Designing a nanobody against a DUF7041 domain

The target was a DUF7041 domain-containing protein from Pleocyemata, and the sequence used may be just one domain of it. The site was a largely helical surface with adjoining loops, mixing acidic and hydrophobic side chains. All structures and binding changes here were predicted by a computational model, not observed.

Target sequence: METPASYSTPFTLGRALSAAVTQVQLPPFSTIDTPTWFRQAEAQFRLKRVTNATTRADHVLSAIPDEIFPRISEWLECKGDDAIEYADLKAYLLQRFTPLPVA

Starting nanobody: QVQLQESGGGLVQAGGSLRLSCAKSGRTSKVFIMGWFRQAPGKEREFVAAIQLNSGSTNYADSVKGRFTILRDKGMNTAYLQMNSLEPEDTAVYYCAAKMGYRKDYDNMDFWGQGTQVTVSS

Predicted starting complex, target first:
């Protein structure tokens, strides 16, 4: 779980909106409707102007609940010391958690 | 297991600088956060700085912001703490720590180094 309380007080971005939060706040990663979760995440990235692929990946990984995290451990081990990029992570999670069509 | 080895501690005059290094070894592919903590005599161990190895994103304790910089090497195998404008109050044993998860809960680091002494003379 992320700890969102550090930005509870309203403040202006020194340029824009008093309602804007300076950090991305993602809901916990969902295995029930993963495509919708990613639409929500990408809306947050656009709102907070987060464009960097490794930064986006960090936010996604930080949103993965502890009970789900072990299910992706093998994929993370395969990455070794390579940077984890958002596009690769998104593709893996969609494939991992989107049911295959009934045959 | 992950093993952490600190180096670079020592004695320095107030206003001086030191760079600490921490190398990780062992089964390190799931280490995503490295950080530094310190413990002065008679005090509880406190957070100093942390870095997310994937993005390079950093966090600092308020007491060291602007003076200390945490860095990582290209291979993500080593974290550094550049300590500038050192004060006698920075005197402590500095511990490297590592975390296998991505949660920014620095109270629950998974692995700890042995510590390196930093002494800042007045």

Residues are numbered sequentially along each chain, not by an antibody scheme. Every swap was made in the binder, within its CDR loops, and judged against the working design, the best so far. The starting nanobody had no reliable placement on the target.

Round 1 changed phenylalanine 32 to arginine in CDR1. With this swap installed, the nanobody was predicted to be an inferior binder. Neither version could be placed reliably, so no contact explained the result, and the swap was dropped.

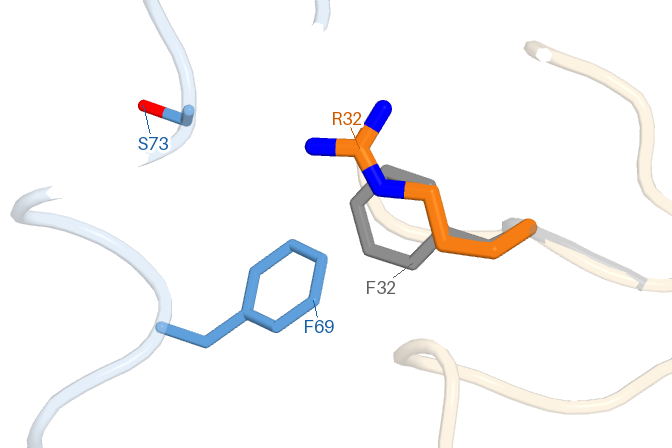
Phenylalanine 32 to arginine near target Phe69 and Ser73, with the old side chain gray, the new one orange and target residues blue. Each close-up shows one of several predicted models, with close polar atoms joined by dashes; the text goes by what most predictions agree on, which may be fewer bonds.

Round 2 changed asparagine 54 to arginine in CDR2. The model flagged a possible affinity loss. A longer, positively charged side chain left the pose as uncertain as before, and the starting design stayed.

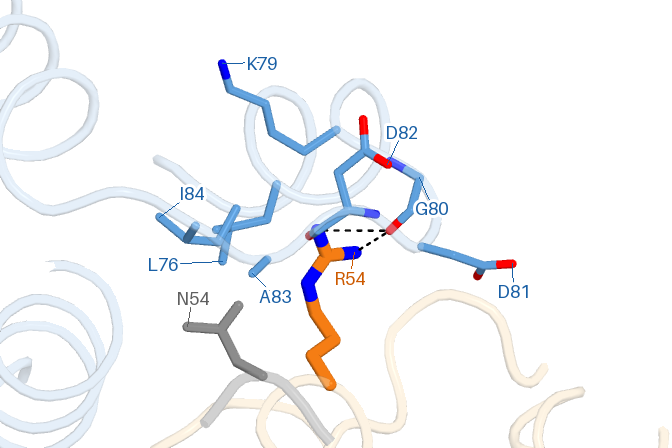
Asparagine 54 to arginine, with target Leu76 and Lys79 through Ile84.

Round 3 changed glycine 101 to serine in CDR3. The short version was better predicted binding. The nanobody now had a credible pose, although Ser101 made no lasting contact with the target. Serine restricts the backbone more than glycine does, so it may have steadied the loop. This became the working design.

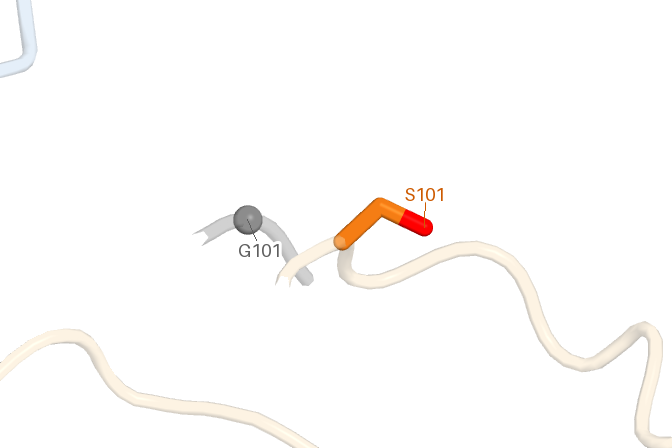
Glycine 101 to serine, with no target residue close enough to draw.

Round 4 combined phenylalanine 32 to arginine with methionine 100 to arginine in CDR3. In two words, the prediction was much worse. Neither original residue had touched the target consistently, yet the pose became unreliable. No lost side-chain contact accounted for this, and the pair was discarded.

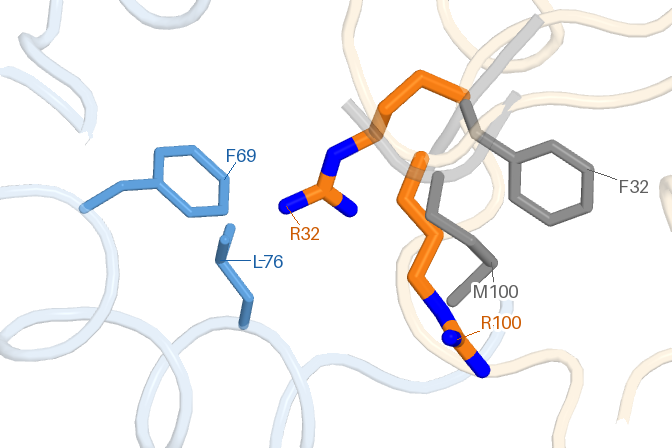
Overlay of phenylalanine 32 and methionine 100 to arginine, with target Phe69 and Leu76.

Round 5 tried asparagine 54 to arginine on the Ser101 design. I'd call it a heavy loser for predicted binding. Asn54 had hydrogen bonded to the target's Asp58 and Ile84 backbone, resting against both residues. With arginine there was no dependable pose, perhaps because this arrangement suited a shorter side chain. Asn54 stayed.

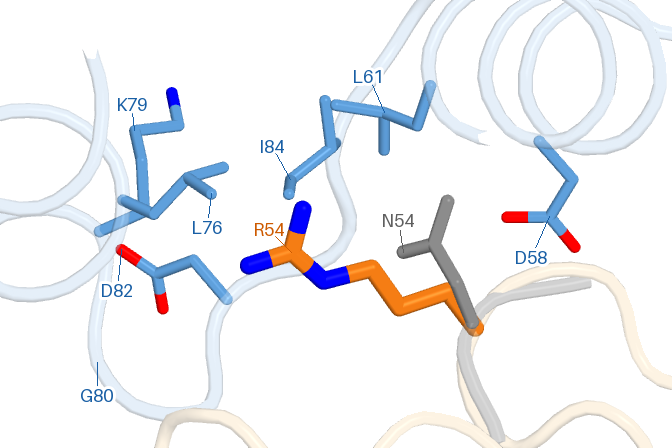
Overlay of asparagine 54 to arginine, with target Asp58, Leu61, Leu76 and Ile84.

Round 6 paired asparagine 54 to arginine with lysine 104 to alanine in CDR3. With both installed, the model expected a poorer binder. Lys104 had no stable contact to lose, but Asn54's hydrogen bonds were given up and the placement was again uncertain. Neither swap was kept.

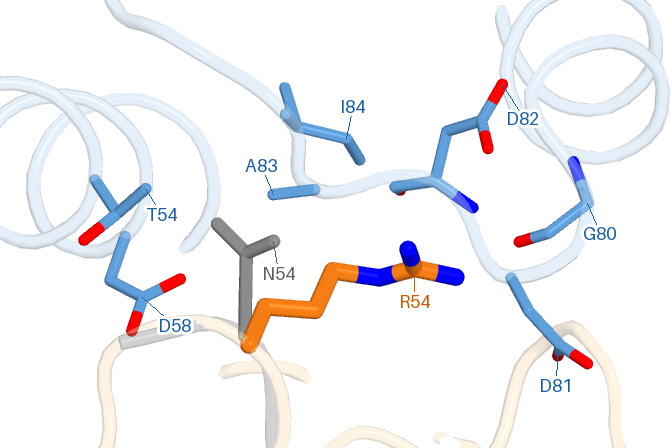
Overlay of asparagine 54 to arginine, with target Thr54, Asp58 and Gly80 through Ile84.

Round 7 tested phenylalanine 32 to arginine alone on the Ser101 design. The flag was for a possible large loss of predicted affinity. Phe32 had made no persistent target contact, so the contacts did not explain why the pose became doubtful. The swap, evidently enough to do harm without Arg100, was rejected.

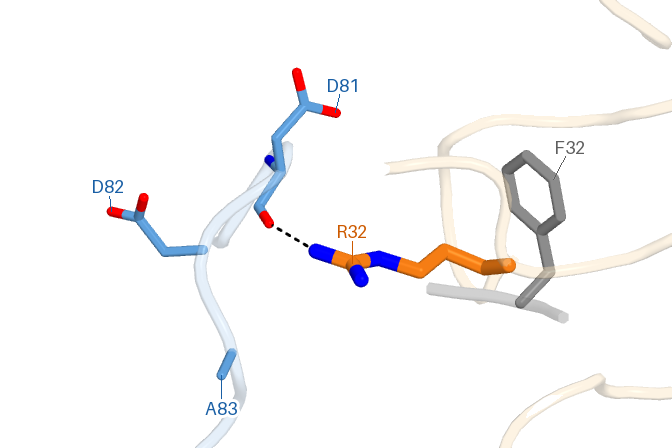
Phenylalanine 32 to arginine, with target Asp81, Asp82 and Ala83.

Round 8 combined asparagine 54 to arginine with methionine 100 to arginine. In short, binding was expected to be much worse. Asn54's links to the target's Asp58 and Ile84 were surrendered, with no credible pose to replace them. Arg54 alone had done similar damage, so little could be concluded about Arg100. The working design stood.

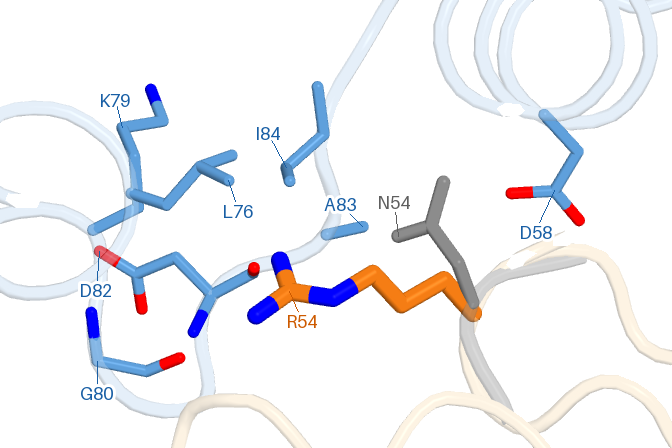
Overlay of asparagine 54 to arginine, with target Asp58, Leu76, Asp82 and Ile84.

Round 9 joined phenylalanine 32 to arginine with asparagine 54 to arginine. Summed up in a word, the prediction was worse. Asn54's hydrogen bonds were forfeited again, and neither arginine could be placed with confidence. Positive charge alone did not seem enough for this acidic site, and both swaps were dropped.

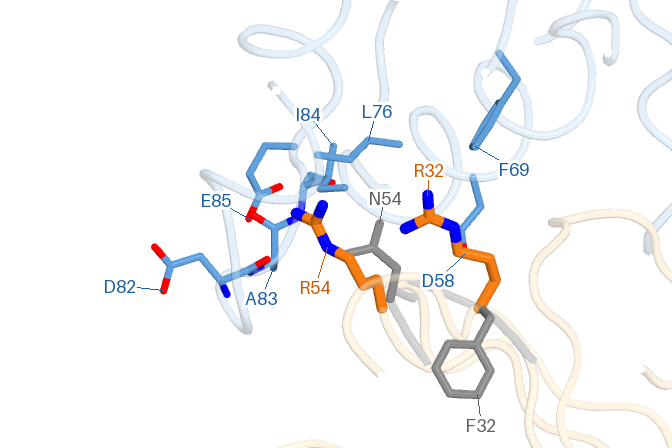
Overlay of phenylalanine 32 and asparagine 54 to arginine, with target Asp58, Phe69, Leu76 and Ile84.

Round 10 changed serine 55 to tyrosine in CDR2. I'd call this a loser for modelled binding. Ser55 had hydrogen bonded to the target's Asp58 through both backbone and side chain, whereas the tyrosine variant had no trustworthy pose. Tyrosine holds its hydroxyl beyond a bulky ring, probably too far out for such a close fit. Ser55 remained.

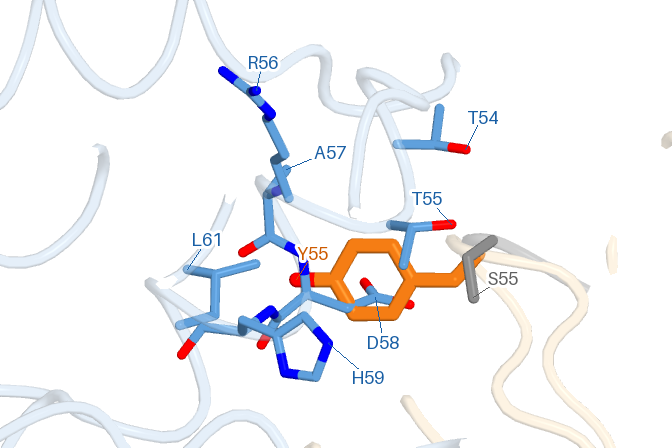
Overlay of serine 55 to tyrosine, with target Thr54 through His59 and Leu61.

Round 11 combined glutamine 52 to isoleucine in CDR2 with lysine 104 to alanine. With these installed, the nanobody was predicted to be a superior binder. Gln52 had only grazed the target's Asp58 and Ser62, while Ile52 settled against its Leu17, a natural hydrophobic pairing. Position 104 still had no regular partner. The pose shifted, and the binder's Asn54 lost its packing against target Asp58. The gain could not be divided between the swaps, and both were carried forward.

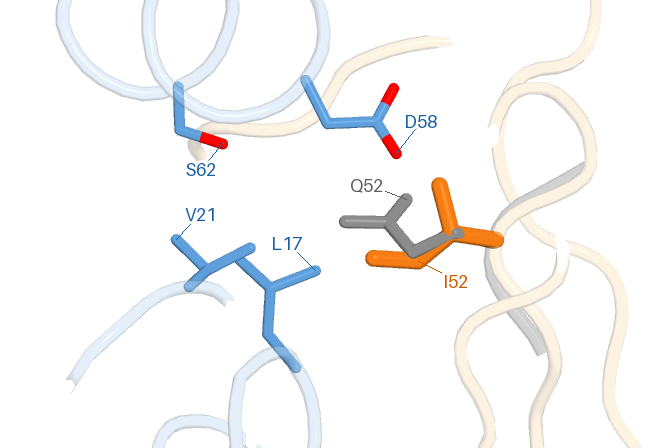
Glutamine 52 to isoleucine, with target Leu17, Val21, Asp58 and Ser62.

Round 12 made asparagine 54 to arginine on this new background. The model flagged a possible affinity gain. In place of asparagine's bonds to target Asp58 and Ile84, arginine hydrogen bonded to the backbone of the target's Leu76, Gly80 and Asp82 and lay against Leu76, Asp81, Asp82 and Ile84. Its long side chain ends in several hydrogen-bond donors, well suited to backbone carbonyls.

As the pose moved, the binder's Lys30 left target Gly80 and Ile84 for Ser73 and Glu77. The binder's Ala50 met target Phe11, and its Ser55 left target Thr54. This variant differed from that of round 6 only by Ile52, suggesting that Ile52 allowed a pose with room for arginine. Arg54 joined the working design.

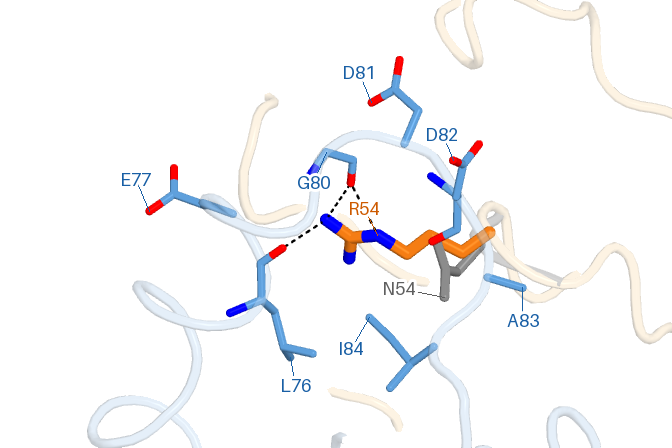
Overlay of asparagine 54 to arginine, with target Leu76, Glu77 and Gly80 through Ile84.

Round 13 paired serine 29 to arginine in CDR1 with serine 57 to lysine in CDR2. The short version was that binding was predicted to be far weaker. Ser29 had hydrogen bonded to the target's Glu77, which Arg29 merely brushed. Ser57 had rested on target Pro10, whereas Lys57 only skimmed Thr55 and Asp58. In the shifted pose, the binder's Arg54 and Arg103 lost packing on target Asp81 and Ser62, respectively. Neither new charge found a salt bridge, and the pair was discarded.

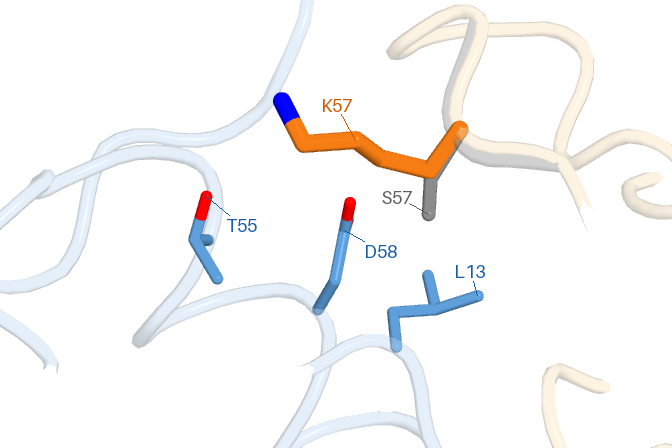
Overlay of serine 57 to lysine, with target Leu13, Thr55 and Asp58.

Round 14 combined phenylalanine 32 to isoleucine with serine 101 to isoleucine. Put briefly, the prediction was far worse. By now Phe32 lay against the target's Phe69 and Leu76, while Ser101 touched Phe69 and hydrogen bonded to Asp66. The variant could not be placed reliably. Isoleucine has neither a flat ring nor a hydroxyl, so either swap might have been responsible, and neither was kept.

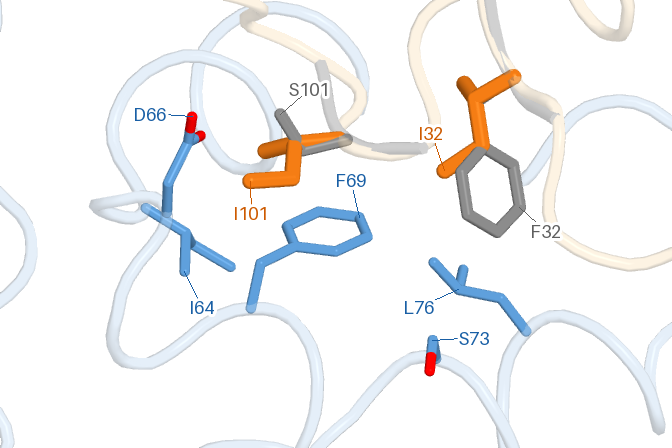
Overlay of phenylalanine 32 and serine 101 to isoleucine, with target Asp66, Phe69 and Leu76.

Round 15 changed arginine 54 to phenylalanine. I'd call it a major loser for predicted binding. Arginine had bonded to the backbone of target Leu76, Gly80 and Asp82, and without it no convincing pose remained. Phenylalanine offers bulk but no side-chain donors, which suggested that this position needed polar bonding. Arg54 stayed.

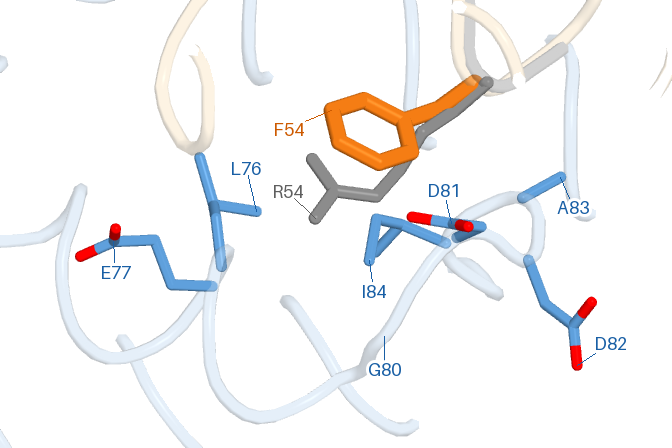
Overlay of arginine 54 to phenylalanine, with target Leu76, Glu77 and Gly80 through Ile84.

Round 16 paired serine 29 to threonine with lysine 30 to arginine, both in CDR1. With these installed, the model expected a roughly equivalent binder. Thr29 lost serine's hydrogen bond to target Glu77. Arg30 traded lysine's salt bridge to Glu77 for one to Asp81 and bonded to the target's Gly80 backbone. As the pose shifted, the binder's Ser57 gained a hydrogen bond to target Asp58, its Ile52 and Asn59 left target Phe11, and its Arg54 stopped packing on Asp81. Gains and losses apparently cancelled, and the working design stood.

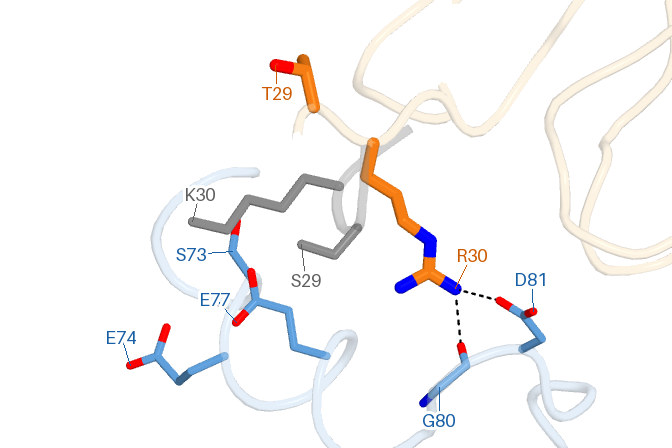
Serine 29 to threonine and lysine 30 to arginine, with target Ser73, Glu77, Gly80 and Asp81.

Round 17 combined serine 29 to leucine with phenylalanine 32 to arginine. The flag was for a possible gain in predicted affinity. Leu29 gave up the hydrogen bond to target Glu77 and found no steady partner. Arg32 lost phenylalanine's contact with target Leu76 but kept Phe69 and added a salt bridge to Asp81, showing how arginine can both pack and pair charges.

The pose shifted again. The binder's Lys30 stopped packing on target Ser73 and Glu77 and formed a salt bridge with Asp81, its Arg54 bonded to the target's Thr54 backbone, and its Ala50 left target Phe11. Arg32 had fared poorly in earlier settings, so its value probably depended on its neighbours, though neither swap was isolated here. Both were kept.

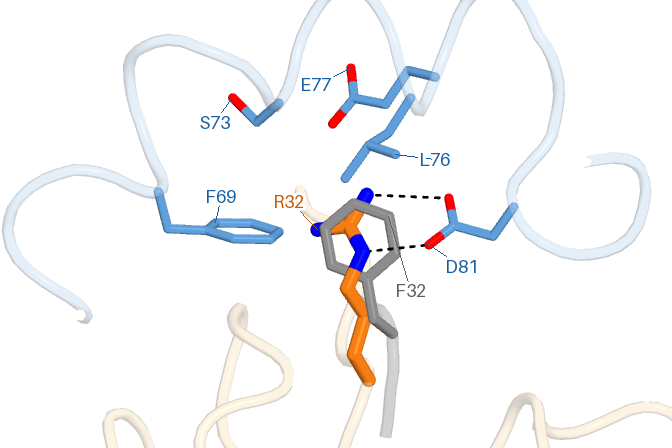
Phenylalanine 32 to arginine, with target Phe69, Ser73, Leu76, Glu77 and Asp81.

That design was the best overall, with a confidently modelled interface and far better predicted binding than the start. It carried Leu29, Arg32, Ile52, Arg54, Ser101 and Ala104.

Final nanobody: QVQLQESGGGLVQAGGSLRLSCAKSGRTLKVRIMGWFRQAPGKEREFVAAIILRSGSTNYADSVKGRFTILRDKGMNTAYLQMNSLEPEDTAVYYCAAKMSYRADYDNMDFWGQGTQVTVSS

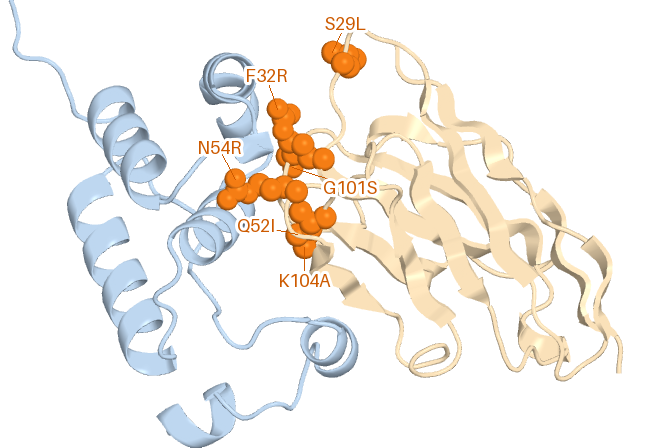
The whole final complex, with the target pale blue, the binder pale orange and side chains that differ from the start as orange spheres.

The predictions favored a binder that answered the target's acidic residues with well-placed positive charges. The binder's Lys30 and Arg32 paired with target Asp81, Lys99 with Asp66, and Arg54 with Asp58. Arg54 also touched the target's Leu61 and bonded to the backbone of its Thr54, Asp81 and Ile84, so a long hydrogen-bond donor suited that position once Ile52 was present.

Small polar side chains were favored at binder positions 55, against target Asp58, and 101, bonding to Asp66 beside Phe69. The binder's Tyr102, never varied, supplied a ring against target Leu61 and Phe69, along with hydrogen bonds to Ser62 and Asp81. The predictions argued against tyrosine at 55, phenylalanine at 54, paired isoleucines at 32 and 101, and positive charge added where the pose offered it no partner.